# Tuning an antibody Fv against ribosomal protein uS8

The target is bacterial small ribosomal subunit protein uS8.

Target sequence: MVMMTDPIADMFTRIRNGQSAAKAAVTMPSSKLKVAIANLLKEEGFISDYSVSGDVKPELTVELKYFEGKEVIETIKRVSRPGLRVYKGATELPKVLAGMGIAIVSTSKGLMADRDARKAGLGGEILGTVA

Starting Fv, numbered sequentially along each chain: VH: QVQLVQSGAEVKKPGASVKVSCKASGYNFTDSIIHWVRQAPGQGLEWIGYIYADDDETYYNQKFKNRVTMTRDTSTSTAYMELSRLRSEDTAVYYCARTHLKIRPLFGAFDIWGQGTTLTVSS VL: DIQMTQSPSSLSASVGDRVTITCKASQSVKYYSRNILNWYQQKPGKAPKLLIYAASSLASGVPSRFSGSGSGTDFTLTISPVQAEDFATYYCQQIYSLPATFGAGTKLELK

All structures and binding outcomes here are computational predictions, and none comes from an assay.

## Round 1

VH K102Y/VL S60Y leaves predicted affinity about the same. In CDR-H3, the tyrosine still rests against target E44 and G45 but lacks the lysine's hydrogen bonds with target E43 and K65. VL position 60, in CDR-L2, makes no lasting contact either way. The starting Fv remains the parent sequence.

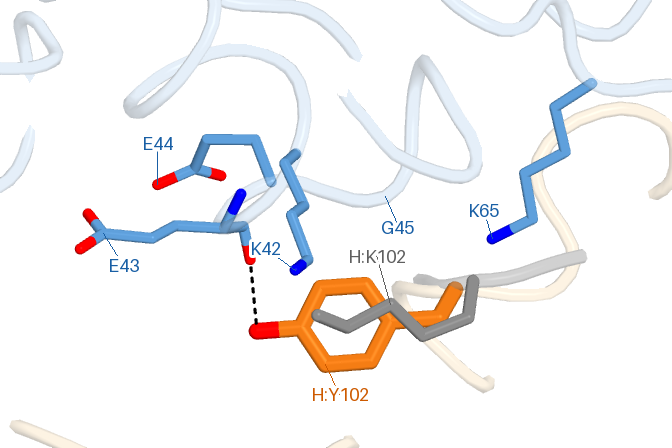
VH K102Y near target E43, E44, G45 and K65, with the old side chain gray, the new one orange and target residues blue. In every panel, a dashed line is a polar contact in that particular model; the text follows the consensus of the predictions, so the two can differ.

## Round 2

With VH Y52L/VL Y32F, predicted affinity is lower. VH Y52, in CDR-H2, hydrogen-bonds to the target G99 backbone and lies against R115, whereas leucine only grazes target K95 and A98. In CDR-L1, VL F32 keeps target T75 but trades K77 for E74. Other contacts shift too, so neither replacement can take the blame alone.

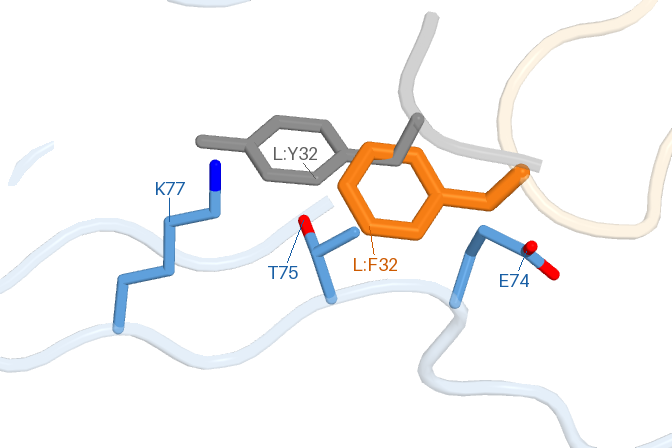
VL Y32F beside target E74, T75 and K77.

## Round 3

VH Y52L/I103E makes little difference to predicted affinity. The leucine just brushes target R115, and the CDR-H3 glutamate gives up the isoleucine's contact with target F67. These losses seem tolerable together, but the parent sequence stays as it is.

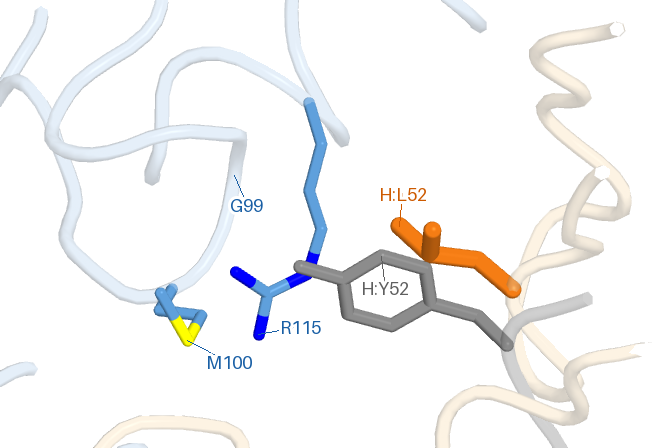
VH Y52L with target G99, M100 and R115.

## Round 4

VH Y52G/R104L is predicted to diminish binding sharply. In the parent sequence, VH R104 in CDR-H3 forms a salt bridge with target E44, hydrogen-bonds to the E44 and M100 backbones, and leans on F46 and V72. Leucine cannot supply those polar interactions, and glycine removes the CDR-H2 ring. The variant has no reliable modelled pose, so this explanation is an inference.

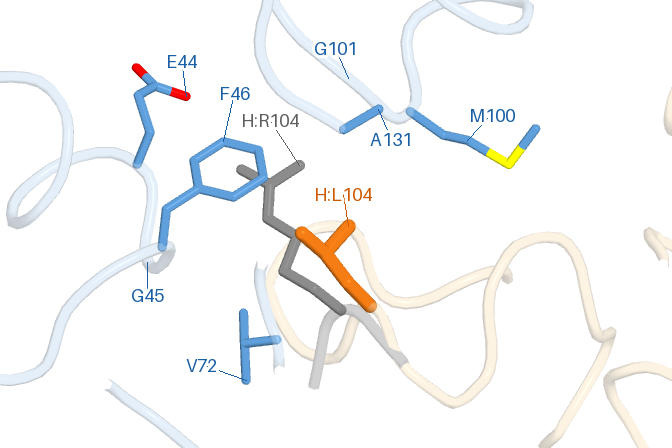
VH R104L among target E44, F46, V72 and M100.

## Round 5

Predicted affinity holds roughly steady with VH D56E/VL S60L. The longer acid in CDR-H2 loses the salt bridge to target K119, suggesting that this bridge is dispensable. VL position 60 again makes no stable contact, and neither replacement is kept.

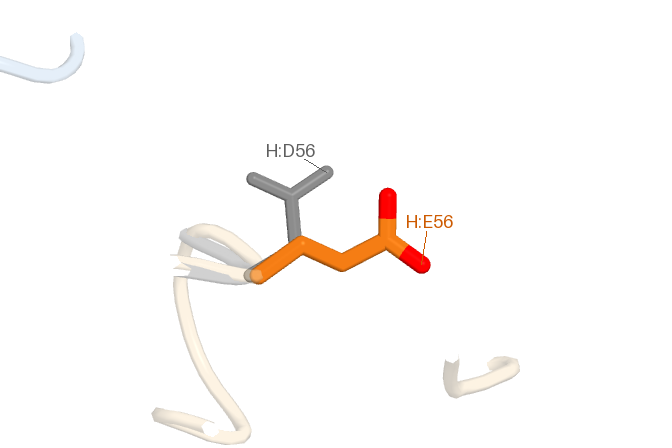
VH D56E, with the old binder overlaid on the new pose and no target residue near enough to draw.

## Round 6

VH R104M/P105Q gives much lower predicted affinity, and the complex cannot be placed with confidence. Methionine is long but lacks the charge that suits target E44. Glutamine replaces a proline that sits against target F67 and V72 and may also stiffen CDR-H3.

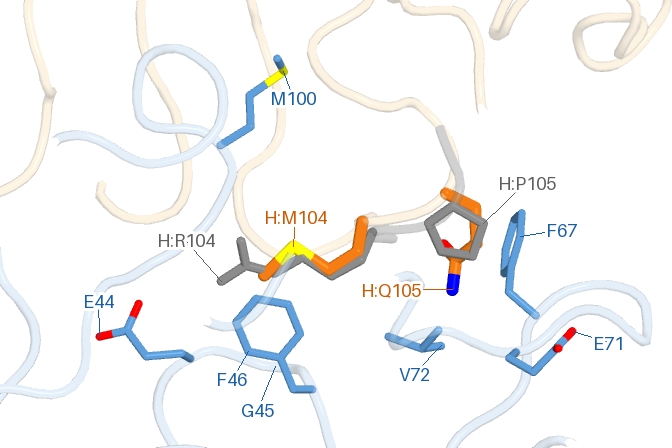
VH R104M/P105Q near target E44, F46, F67 and V72.

## Round 7

For VL S33E/R34Y, predicted affinity is far lower. Both original CDR-L1 residues hold target E74, the serine through hydrogen bonds and the arginine through a salt bridge. No dependable pose emerges, but removing a positive charge and adding a negative one beside this glutamate plausibly turns attraction into repulsion.

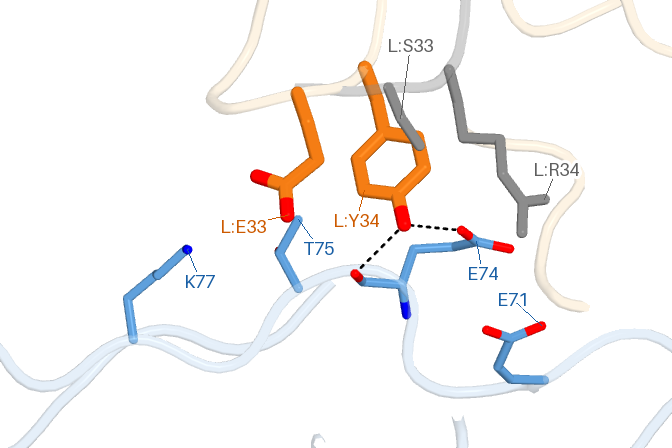
VL S33E/R34Y with target E71, E74, T75 and K77.

## Round 8

VH Y52F/K102N is predicted to boost binding greatly, and it becomes the parent sequence. Phenylalanine keeps a ring against target R115 while dropping the hydrogen bond to G99. Asparagine retains only the backbone hydrogen bond to target K65. Nearby, VH Y50 gains a hydrogen bond to the target A98 backbone. CDR-H2 may settle better without the hydroxyl, although these contacts do not fully explain so large a gain.

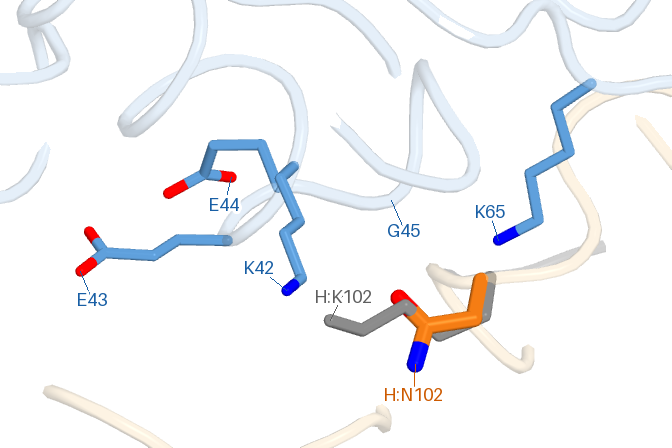
VH K102N beside target E43, E44, G45 and K65.

## Round 9

Predicted affinity is much lower after VH Y50L/D55Y with VL Y31I. In the parent sequence, VH Y50 touches target A98 and M100, VH D55 pairs with target R115, and VL Y31 hydrogen-bonds to target T75 while covering L97 and A131. The replacements strip hydroxyls and a complementary charge from CDR-H2 and CDR-L1. The new pose is uncertain, and their effects cannot be separated.

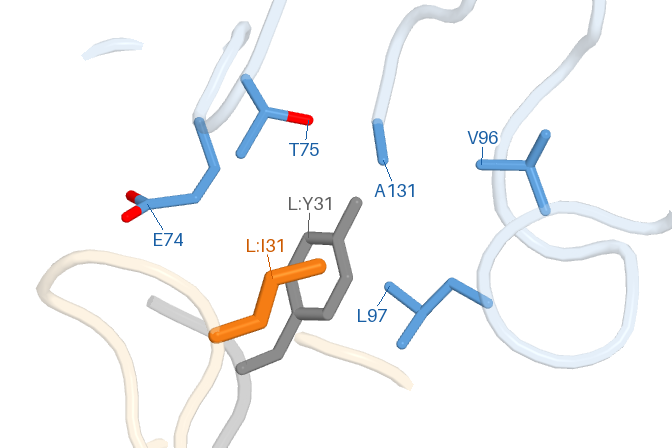
VL Y31I near target T75, L97 and A131.

## Round 10

VH N102K/I103E yields higher predicted affinity, and both replacements carry forward. The restored lysine regains its hydrogen bond to the target E43 backbone and its contact with E44, while the glutamate scarcely reaches target F67.

The asparagine from round 8 is therefore unnecessary here. This design also differs from the round 3 variant only in having phenylalanine instead of leucine at VH position 52, which points to the value of that ring.

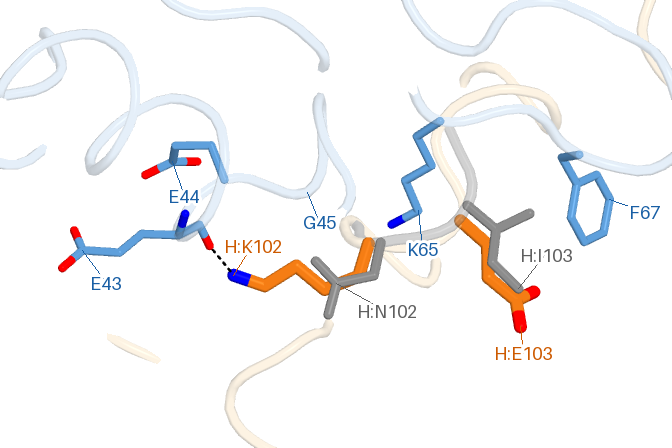
VH N102K/I103E with target E43, E44, K65 and F67.

## Round 11

VH R104P/P105V is predicted to diminish binding severely, leaving no trustworthy pose. Proline cannot reproduce the arginine's polar network around target E44 and M100, and moving a proline along CDR-H3 may reshape the loop. The valine's own effect is not separable here.

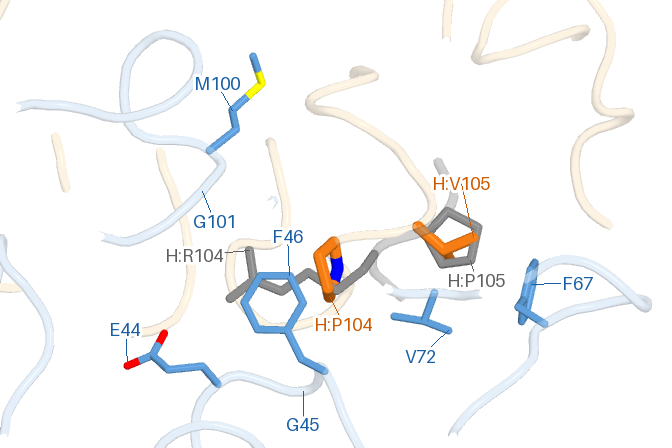
VH R104P/P105V among target E44, F46, F67 and M100.

## Round 12

Combining VH I33E with VL R34N/Y53H makes predicted affinity far lower. In the parent sequence, VH I33 in CDR-H1 touches target M100, VL R34 engages target E74 and the E71 backbone, and framework residue VL Y53 hydrogen-bonds to target E68. The variant's pose is unresolved, but an acid beside methionine and the loss of the arginine's charge are both plausible costs.

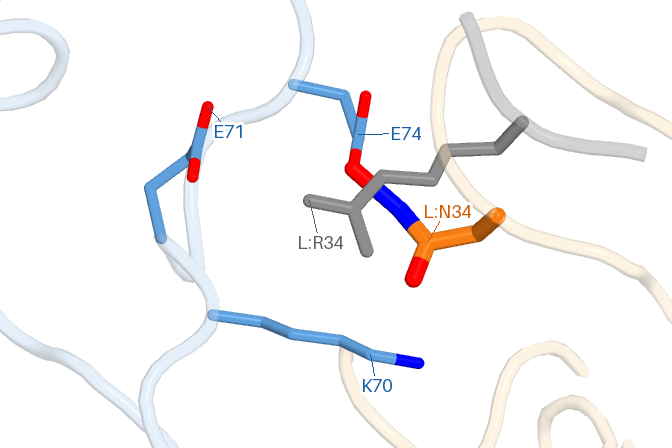
VL R34N beside target K70, E71 and E74.

## Round 13

VH K102R/R104Y lowers predicted affinity. VH R102 hydrogen-bonds to the target E43 and E44 backbones, but VH Y104 merely skims target F67, abandoning the salt bridge and the contacts with F46, V72 and M100. An arginine nearby in the loop apparently cannot stand in for VH R104.

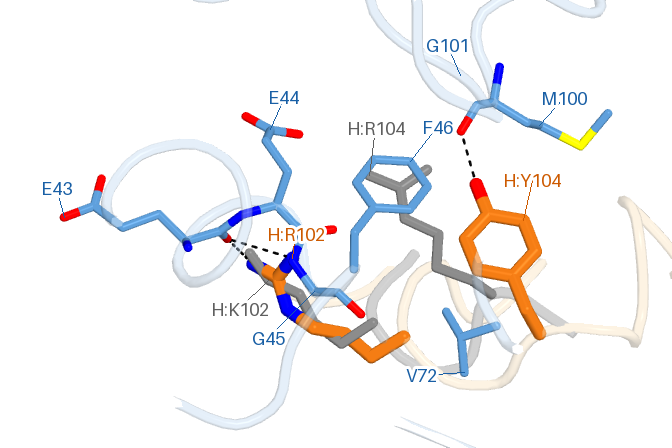
VH K102R/R104Y near target E43, E44, F46 and M100.

## Round 14

With VL S57W/L98F, predicted affinity is much lower. In CDR-L2, tryptophan exchanges a hydrogen bond to target K70 for simple packing, while the CDR-L3 phenylalanine still meets target A98. Across the interface, VH Y50 loses its bond to target A98, VH F52 leaves target G99, and VH D54 switches from target R115 to K119, close to the like-charged D116. The extra bulk may be nudging CDR-H2 out of place.

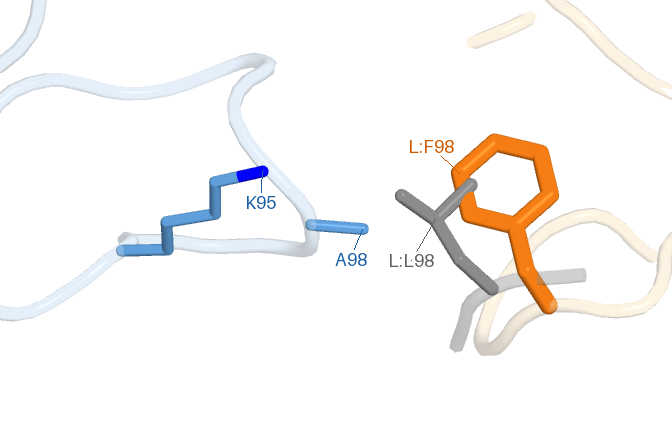
VL L98F with target K95 and A98.

## Round 15

VH P105V/F107W with VL Y31F is predicted to boost binding, and all three enter the parent sequence. In CDR-H3, VH W107 reaches target E74, L97 and A131, where the parent's phenylalanine has no stable contact, and VH V105 stays on target F67. VL F31 loses the hydrogen bond to target T75 but still lies against that patch. VH K102 also trades its bond to target E43 for a salt bridge with E44, although it comes near the positive R115. The tryptophan's added surface is a likely contributor, but no variant isolates it.

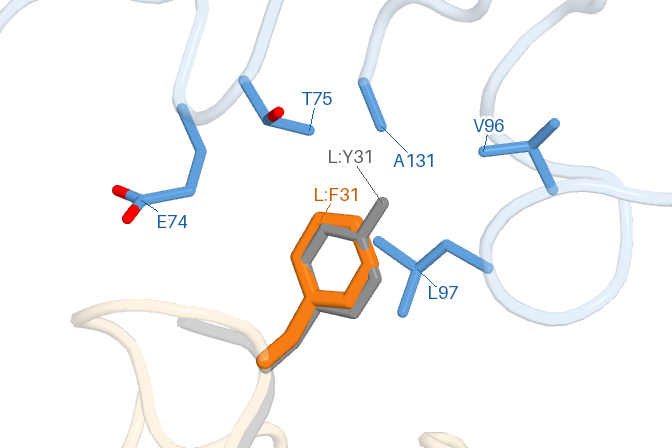
VL Y31F beside target E74, T75, L97 and A131.

## Round 16

VH D54N with VL Y32H/R34S gives far lower predicted affinity. In CDR-H2, asparagine exchanges the salt bridge to target R115 for hydrogen bonds with D116 and K119. VL S34 hydrogen-bonds to target E74 but loses the salt bridge and the bond to E71, while VL H32 keeps the tyrosine's contacts. VH K102 also loses its bridge to target E44. Neutral hydrogen bonds seem a poor substitute for these charge pairs.

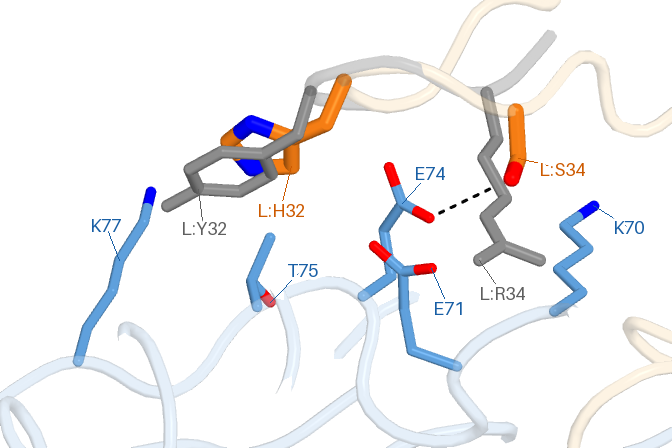
VL Y32H/R34S near target E71, E74 and T75.

## What the predictions favor

The best design comes from round 15. It carries VH Y52F/I103E/P105V/F107W and VL Y31F, and its predicted affinity is far higher than that of the starting Fv.

Final sequence: VH: QVQLVQSGAEVKKPGASVKVSCKASGYNFTDSIIHWVRQAPGQGLEWIGYIFADDDETYYNQKFKNRVTMTRDTSTSTAYMELSRLRSEDTAVYYCARTHLKERVLWGAFDIWGQGTTLTVSS VL: DIQMTQSPSSLSASVGDRVTITCKASQSVKFYSRNILNWYQQKPGKAPKLLIYAASSLASGVPSRFSGSGSGTDFTLTISPVQAEDFATYYCQQIYSLPATFGAGTKLELK

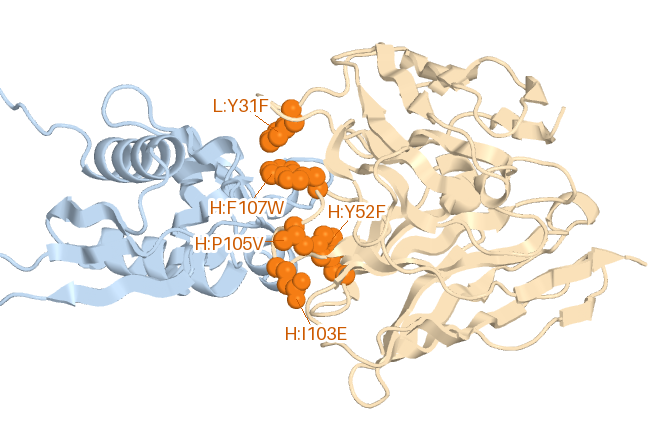
The whole final complex, with the target pale blue, the binder pale orange and side chains that differ from the start as orange spheres.

The predictions favor matched charges: VH R104 and K102 at target E44, VL R34 supported by VL S33 at target E74, and the acids VH D54, D55 and E57 facing the basic patch of target K95, R115 and R118. Every variant lacking VH R104 or VL R34 fares worse, though each also carries other replacements.

Alongside these charges, the predictions favor aromatic packing, with VH F52 on target G99 and R115, and VH W107 and VL F31 over target L97 and A131. VH Y50 supplies a hydrogen bond to target A98, and a compact nonpolar residue at VH position 105 suits target F67. VH positions 56, 102 and 103 and VL position 60 appear more forgiving.

The predictions argue against removing either key arginine, neutralizing the acids that face target R115, adding an acid beside target E74 or M100, or enlarging VL S57 and L98 together.